The target is an Immunity protein 30 domain-containing protein from Clostridia, and the sequence used here may be just one domain of it. Its binding site is mostly helical, mixing hydrophobic and charged side chains, with a few loop residues.

Target sequence: MQLESVIVFLKGVMDMEKYFEKMKEYLNMETEIPYEEFETYFKDVIEFLSKDYLNLAQEETIKGRFILTILMSNSEDRAKRFKNMAKKYKKIYDKSHLWAEALTLRLLKMGMTKDQIIQAEQELNDSI

The starting design, a 75-residue minibinder: QEEEDDDDDDGYSRRQRRFFRRYRRRLARELDEFEEELNAFLQDPSGMGDFAAFLASLGFSRDEIRLLLSIAMAD

This is the structural model for those sequences.
Amino acid sequence: MQLESVIVFLKGVMDMEKYFEKMKEYLNMETEIPYEEFETYFKDVIEFLSKDYLNLAQEETIKGRFILTILMSNSEDRAKRFKNMAKKYKKIYDKSHLWAEALTLRLLKMGMTKDQIIQAEQELNDSI
Amino acid sequence: QEEEDDDDDDGYSRRQRRFFRRYRRRLARELDEFEEELNAFLQDPSGMGDFAAFLASLGFSRDEIRLLLSIAMAD
């Protein structure tokens, strides 16, 4: 492993942890964040993944998939509640869905089974 | 367009956790299908068309399917 590859790997671990901690903060708030903050968080996560998903370890890939499934579920819920914004939330849903399944493929290729992925996500959900 | 959610279930956090729990069950069933289809493709790559059709049934575009296939085939 070249020095540059180690640096990118460590940065990926630190960046994923920051996104995961921020998602936990959002999920524990009394009120939901507005669309603009939701979209900004989504775009930052997608940009990070599009550049760095190959450099993530298994644990970070699980966290990324978990974040994306929350973005999917929240986008779907928001689209139903805010009909005038439904098209914008659908775009976020579709992109999050793509990357959630991209990370699913990564996890399965890393040797995780369906049951192991479900258990790992249960543990993440319980830690919120 | 901003909305503050105030309902009988202790507000946003409790409602979202209940909604997410139900959503997770749906995702678990979909993951089972995904695992079965991927494994079939990896065991017999001549079935790439069948795997692509499965991905299309999930709503992915041709460009998105191309990306997902490249990830599935990467070592």
């Amino acid at each position: 492993m070249q020095l540059e590859s180690v640096i990118v790997f460590l940065k990926g671990v630190m960046d994923m942890e920051k996104y995961f901690e921020k998602m936990k903060e959002y999920l524990n708030m009394e009120t939901e964040i507005p669309y603009e903050e939701f979209e900004t968080y989504f775009k930052d996560v997608i940009e990070f993944l599009s550049k760095d998903y190959l450099n993530l370890a298994q644990e970070e890939t699980i966290k990324g998939r978990f974040i994306l499934t929350i973005l999917m579920s929240n986008s779907e819920d928001r689209a139903k509640r805010f009909k005038n914004m439904a098209k914008k939330y659908k775009k976020i849903y579709d992109k999050s869905h793509l990357w959630a399944e991209a990370l699913t493929l990564r996890l399965l290729k890393m040797g995780m089974t369906k049951d192991q992925i479900i258990q790992a996500e249960q543990e993440l959900n319980d830690s919120i | 367009q901003e909305e503050e959610d105030d309902d009988d279930d202790d507000g946003y956090s409790r409602r979202q956790r209940r909604f997410f729990r139900r959503y997770r069950r749906r995702l678990a069933r979909e993951l089972d299908e995904f695992e079965e289809e991927l494994n079939a493709f990896l065991q017999d790559p001549s079935g790439m068309g069948d795997f692509a059709a499965f991905l299309a049934s999930l709503g992915f575009s041709r460009d998105e399917i191309r990306l997902l296939l490249s990830i599935a085939m990467a070592d």

All structures and binding changes here are computed, with nothing measured in the lab. Each mutant is made from the working design, the best binder so far, and takes its place only if predicted to bind better. Replacements are always in the binder.

## Mutant 1: Positions 4 and 60

Problem: Glu4 has no lasting target contact, while Phe60 rests on target His97, Leu98 and Glu101. What do Glu4 to Thr and Phe60 to His do?

Solution: The pair is predicted to diminish binding. Thr4 stays uninvolved, and His60 hydrogen-bonds to target Glu101 but gives up the packing, probably a poor trade.

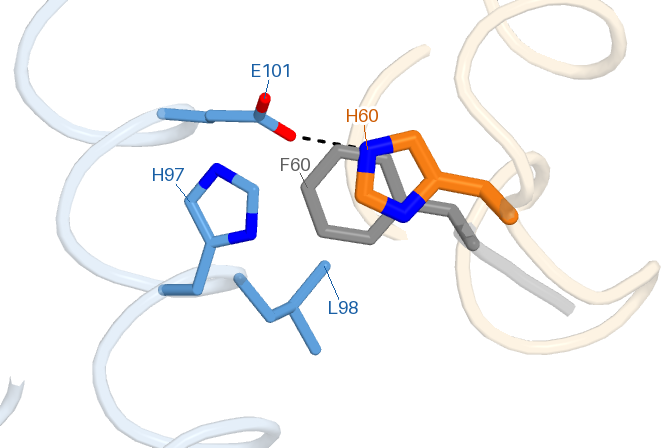
Phe60 to His near target His97, Leu98 and Glu101, with the old side chain gray, the new one orange and target residues blue. Throughout, dashed lines are the polar contacts of just the one model drawn; a bond that most other predictions lack is treated as absent in the text.

## Mutant 2: Positions 19 and 42

Problem: Phe19 lies against target Ser73 and Asp77, and Leu42 grazes target Lys109. What about Phe19 to Trp with Leu42 to Ala?

Solution: Predicted binding drops sharply, leaving no reliable model of the complex. Tryptophan may be too bulky, or alanine may weaken the binder's own packing.

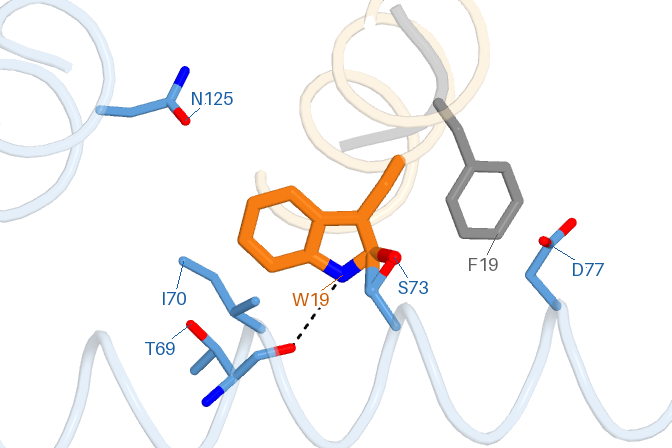
Phe19 to Trp near target Ser73 and Asp77.

## Mutant 3: Positions 12 and 35

Problem: Tyr12 touches target Glu32. Glu35 meets target Leu108 and Lys114, hydrogen-bonding to the latter's backbone. How do Tyr12 to Met and Glu35 to Asp fare?

Solution: They are predicted to diminish binding greatly, and the binder's placement becomes uncertain. Aspartate keeps the charge but may be too short for that bond.

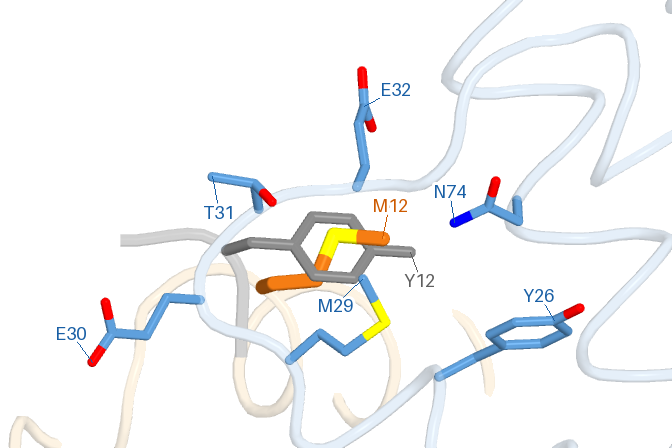
Tyr12 to Met near target Glu30, Thr31 and Glu32.

## Mutant 4: Positions 34, 35 and 38

Problem: Phe34 covers target Glu101, Thr104 and Leu105, while Glu35 and Leu38 both touch target Leu108. What follows from Phe34 to Glu, Glu35 to Asp and Leu38 to Met?

Solution: The predicted loss is large, with no trustworthy arrangement. Glu34 would put a charge on a largely hydrophobic patch beside another glutamate, though any of the three could be responsible.

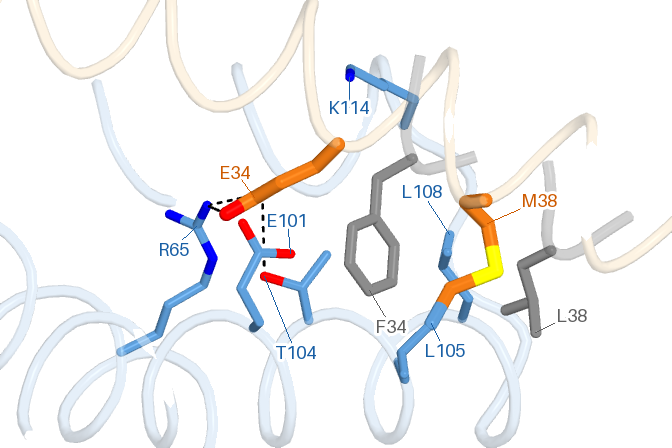
Phe34 to Glu and Leu38 to Met near target Glu101, Leu105 and Leu108.

## Mutant 5: Positions 12, 27 and 28

Problem: Tyr12, Leu27 and Ala28 touch target Glu32, Thr69 and Ile118, respectively. What happens with Tyr12 to Arg, Leu27 to Val and Ala28 to Gly?

Solution: Modelled binding is much diminished. Arg12 finds no stable partner, Val27 and Gly28 only skim the target, and binder Arg15 loses its salt bridge to target Asp77. Glycine may also loosen the helix.

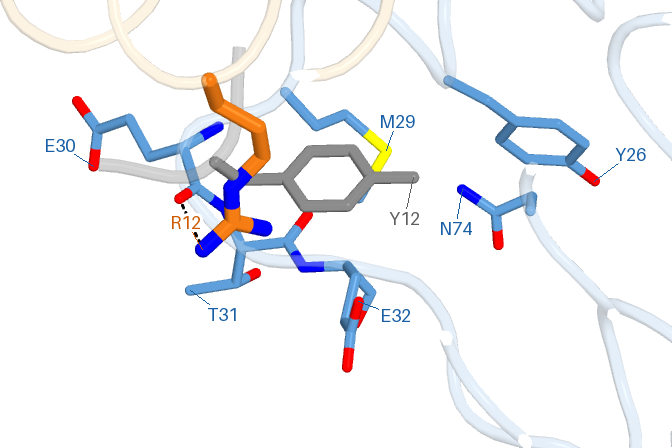
Tyr12 to Arg near target Glu30, Thr31 and Glu32.

## Mutant 6: Positions 20 and 24

Problem: Phe20 nestles against target Phe66, Ile70 and Asn125, and Arg24 hydrogen-bonds to target Gln122. What do Phe20 to Val and Arg24 to His change?

Solution: They are predicted to diminish binding steeply. Val20 hardly reaches target Ile70 and Ser73, and His24 leans on target Glu121. Valine probably leaves the ring's space underfilled.

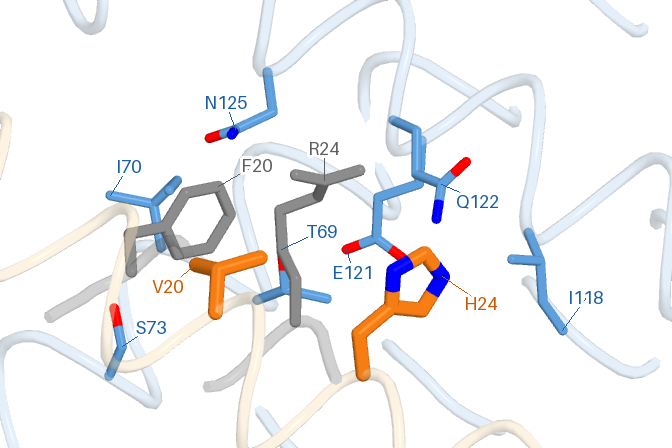
Phe20 to Val and Arg24 to His near target Ile70, Glu121 and Gln122.

## Mutant 7: Positions 26, 38 and 72

Problem: Arg26 brushes target Tyr93, Leu38 sits on target Leu105 and Leu108, and Ala72's backbone hydrogen-bonds to target Lys109. What about Arg26 to Ser, Leu38 to Phe and Ala72 to Glu?

Solution: Expected binding falls a long way, and no convincing complex emerges. Crowding by the larger residues at 38 and 72 is one possibility.

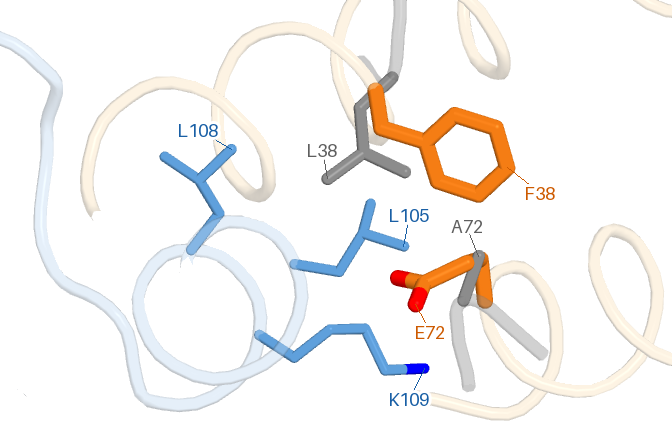
Ala72 to Glu and Leu38 to Phe, overlaid on the earlier design's pose, near target Leu105, Leu108 and Lys109.

## Mutant 8: Positions 3, 35 and 71

Problem: Glu3 has no regular partner, Glu35 bonds to target Lys114's backbone, and Ile71 fits among target Tyr53, Ala102, Leu105 and Arg106. How do Glu3 to Asp, Glu35 to Met and Ile71 to Val fare?

Solution: The trio is predicted to diminish binding severely, leaving the binding geometry unresolved. Methionine cannot reproduce glutamate's hydrogen bond, and valine offers less hydrophobic surface; either could matter.

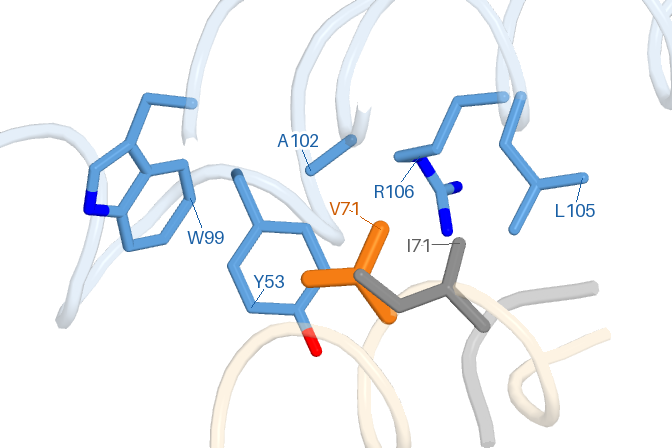
Ile71 to Val near target Tyr53, Ala102, Leu105 and Arg106.

## Mutant 9: Positions 4, 19 and 24

Problem: Glu4 holds no steady contact, Phe19 meets target Ser73 and Asp77, and Arg24 bonds to target Gln122. What follows from Glu4 to Thr, Phe19 to Leu and Arg24 to Gln?

Solution: This mutant is predicted to boost binding and becomes the working design. Leu19 still touches target Asp77, Gln24 hydrogen-bonds to target Ile118's backbone, and Thr4 stays free. Binder Phe20 also reaches target Thr69, and binder Glu30 bonds to target His97. The smaller side chains may let the helix settle better, though no replacement can be credited alone.

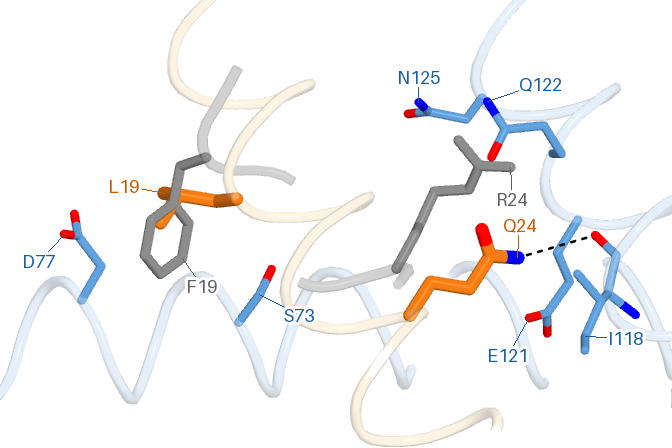
Arg24 to Gln and Phe19 to Leu near target Asp77, Ile118 and Gln122.

## Mutant 10: Positions 34 and 68

Problem: Phe34 and Leu68 share target Leu105, and Leu68 also touches target Leu98 and Ala102. What do Phe34 to Tyr and Leu68 to Tyr do?

Solution: A large decline in binding is predicted. Tyr34 swaps its packing for a hydrogen bond to target Glu101. Tyr68 keeps leucine's partners and adds that glutamate, but its bulk may shift the binder, whose Leu31 loses target Ile117.

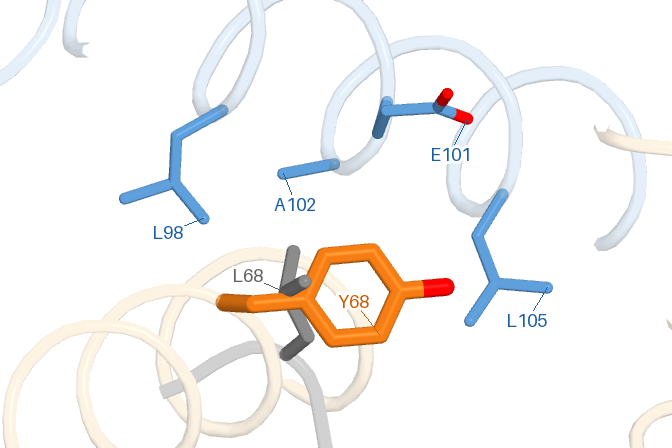
Leu68 to Tyr near target Leu98, Glu101, Ala102 and Leu105.

## Mutant 11: Positions 21 and 60

Problem: Arg21 forms a salt bridge with target Asp126, and Phe60 covers target His97, Leu98 and Glu101. What about Arg21 to Gln with Phe60 to Ile?

Solution: Together they are predicted to diminish binding greatly. Neutral Gln21 loses the bridge, and Ile60 makes no lasting contact, suggesting that hydrophobicity alone cannot replace the ring.

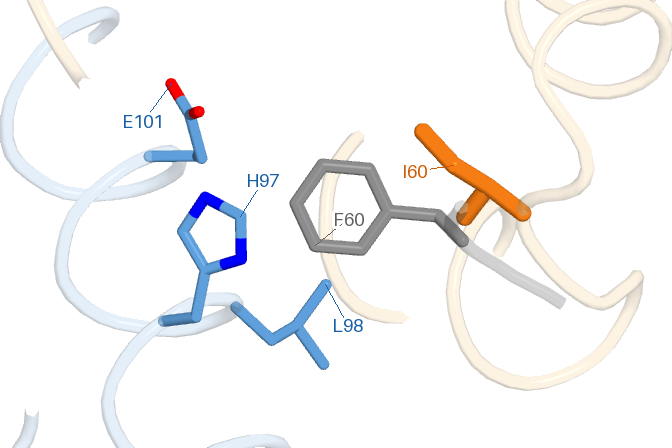
Phe60 to Ile near target His97, Leu98 and Glu101.

## Mutant 12: Positions 34 and 60

Problem: Phe34 and Phe60 both lean on target Glu101. How does Phe34 to Tyr combine with Phe60 to Ile?

Solution: Predicted binding is diminished. Again Tyr34 hydrogen-bonds to target Glu101 and Ile60 disengages. The new bond apparently cannot repay the lost packing.

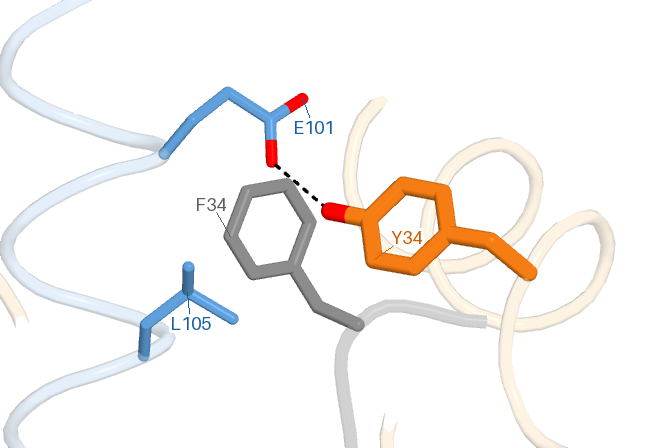
Phe34 to Tyr near target Glu101 and Leu105, with the old binder overlaid on the new pose.

## Mutant 13: Positions 60 and 72

Problem: Phe60 rests on the target around Leu98, and Ala72's backbone bonds to target Lys109. What happens with Phe60 to Leu and Ala72 to Val?

Solution: The prediction is for much weaker binding. Val72 keeps the bond and reaches target Leu105, but Leu60 only brushes target Leu98. Binder Leu31 and Phe34 also lose contacts, hinting at a wider shift.

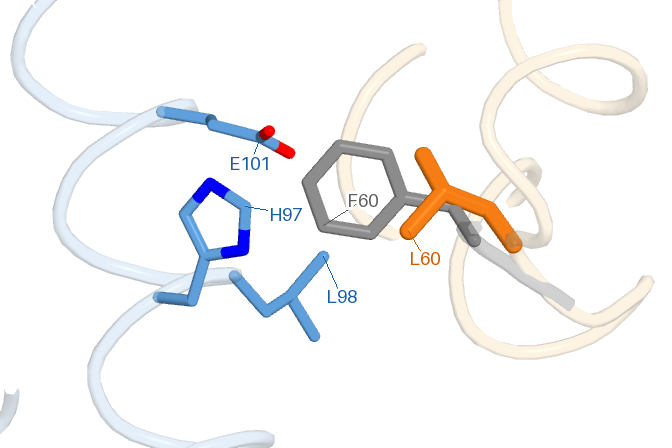
Phe60 to Leu near target His97, Leu98 and Glu101.

## Mutant 14: Positions 58 and 72

Problem: Leu58 lightly touches target His97, and Ala72 bonds to target Lys109. What do Leu58 to Phe and Ala72 to Met change?

Solution: They are predicted to diminish binding. Phe58 finds no partner, while Met72 keeps the backbone bond and adds target Leu105. Binder Glu30 loses its bond to target His97, so the extra bulk may displace nearby contacts.

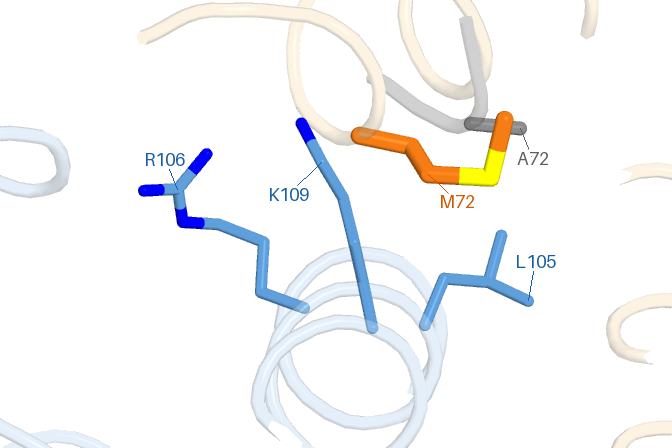
Ala72 to Met near target Leu105, Arg106 and Lys109.

## Mutant 15: Positions 23 and 31

Problem: Tyr23 lies across target Thr69, Met72 and Ser73 and hydrogen-bonds to target Tyr93. Leu31 meets target Lys114, Ile117 and Ile118. What about Tyr23 to Ser with Leu31 to Tyr?

Solution: Predicted binding is about unchanged, so the working design stays. Ser23 makes only glancing contact, while Tyr31 extends to target Thr104, Leu108 and Thr113 and bonds to target Met112's backbone. A gain may be offsetting a loss.

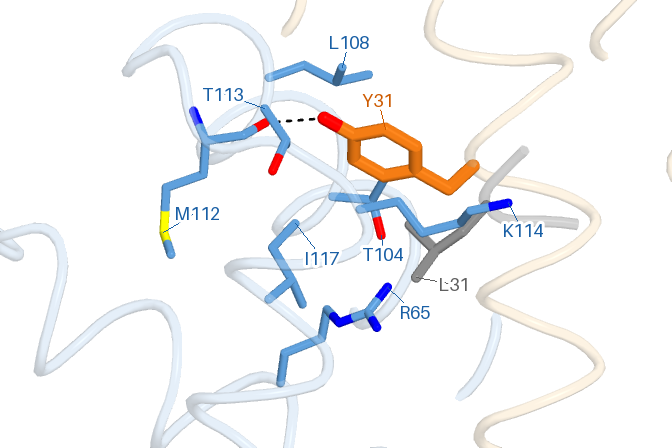
Leu31 to Tyr near target Leu108, Met112, Lys114 and Ile117.

## Mutant 16: Positions 20, 30 and 60

Problem: Phe20 sits against target Phe66 and Ile70, Glu30 bonds to target His97, and Phe60 touches target Leu98 and Glu101. How do Phe20 to Tyr, Glu30 to Gln and Phe60 to Asp fare?

Solution: Modelled binding collapses, with no dependable placement. Asp60 could repel target Glu101, and Tyr20 might bury a hydroxyl among hydrophobic residues.

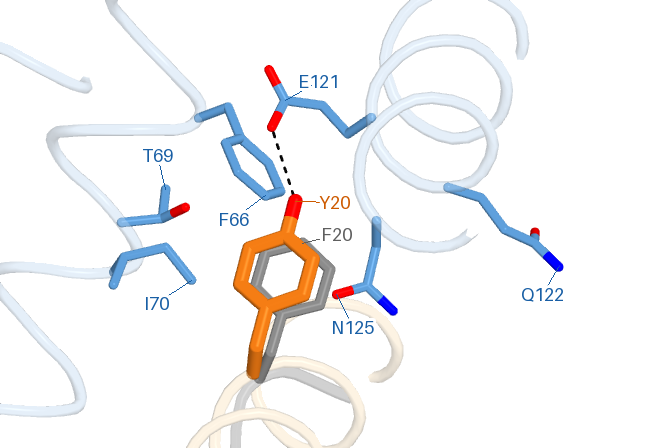
Phe20 to Tyr near target Phe66, Thr69 and Ile70.

## Mutant 17: Positions 32 and 64

Problem: Asp32 forms a salt bridge with target Lys114, and Glu64 touches target Leu98. What follows from Asp32 to Glu and Glu64 to Asp?

Solution: The pair is predicted to boost binding and joins the working design. Both keep their partners, although the salt bridge goes, and binder Tyr12 gains a backbone hydrogen bond with target Glu30. These contacts offer no clear explanation for the gain.

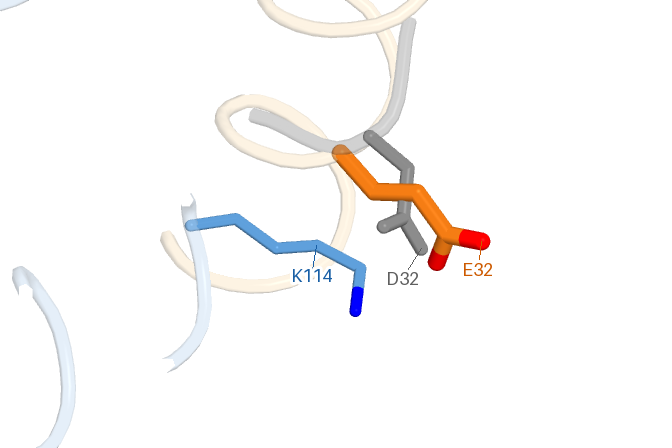
Asp32 to Glu beside target Lys114.

## Mutant 18: Positions 3, 13 and 15

Problem: Glu3 is unengaged, Ser13 touches target Asn28, and Arg15 pairs with target Asp77 close to the like-charged target Arg81. What do Glu3 to Asp, Ser13 to Pro and Arg15 to Tyr do?

Solution: Binding is predicted to hold level, and the mutant is set aside. Asp3 stays free, Pro13 keeps target Asn28, and Tyr15 hydrogen-bonds to target Asp77. Less repulsion may balance the lost salt bridge.

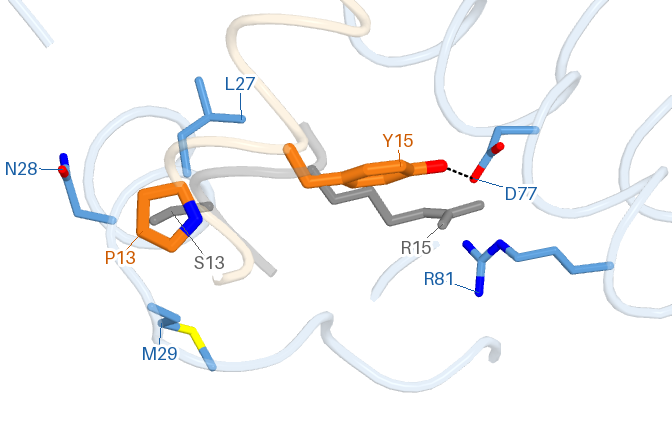
Ser13 to Pro and Arg15 to Tyr near target Asn28, Asp77 and Arg81.

## Mutant 19: Positions 17, 38 and 60

Problem: Arg17 skims target Leu27 and Asn28, Leu38 sits on target Leu105 and Leu108, and Phe60 covers target His97, Leu98 and Glu101. What about Arg17 to Lys, Leu38 to His and Phe60 to His?

Solution: They are predicted to diminish binding sharply. Lys17 bonds to target Ile128's backbone, His38 keeps both leucines, and His60 bonds to target Glu101 but loses target His97. Polar histidines probably suit these hydrophobic spots poorly even when contact persists.

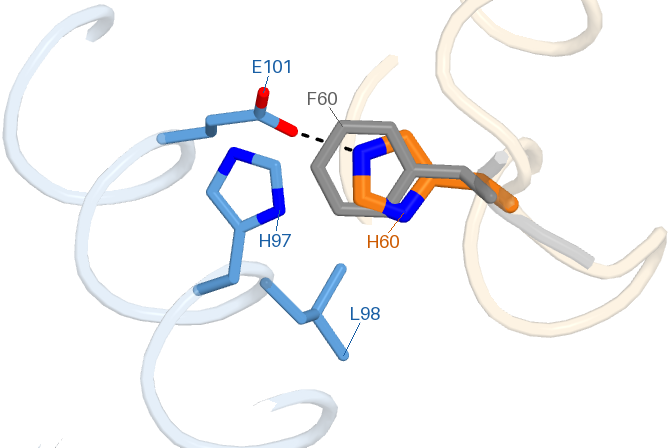
Phe60 to His near target His97, Leu98 and Glu101.

## What the target wants

The best design is mutant 17, carrying Glu4 to Thr, Phe19 to Leu, Arg24 to Gln, Asp32 to Glu and Glu64 to Asp. It is predicted to bind far better than the starting design, with a confidently modelled interface.

Its sequence: QEETDDDDDDGYSRRQRRLFRRYQRRLARELEEFEEELNAFLQDPSGMGDFAAFLASLGFSRDDIRLLLSIAMAD

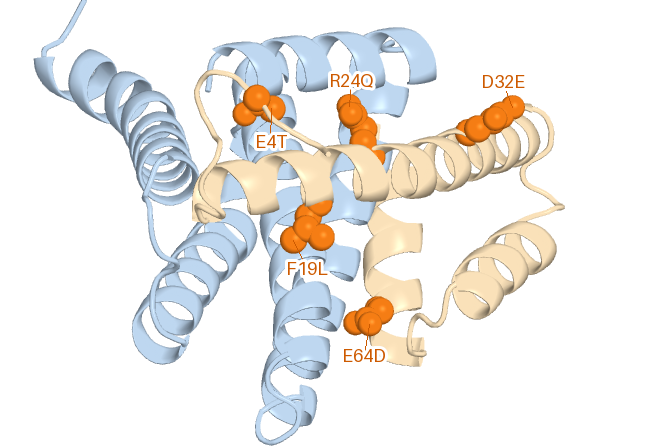
The whole final complex, with the target pale blue, the binder pale orange and side chains that differ from the start as orange spheres.

Every mutant combines replacements, so lessons about single positions are inferences. The predictions favor a hydrophobic center: binder Phe34, Leu38, Phe60, Leu68 and Ile71 along the target helix from His97 to Leu108, and binder Phe20 against target Phe66 and Ile70. Phenylalanine at 60 has the strongest support, since every mutant replacing it ranks lower.

Around that center, they favor binder Glu35, long enough to reach target Lys114's backbone, a small Ala72 and an aromatic Tyr12. Binder positions 13, 15, 23 and 31 appear more adaptable, and the predicted gains come with modest replacements at 19, 24, 32 and 64.

The predictions argue against shrinking or enlarging the central side chains, putting charges among them, or trading their packing for a hydrogen bond.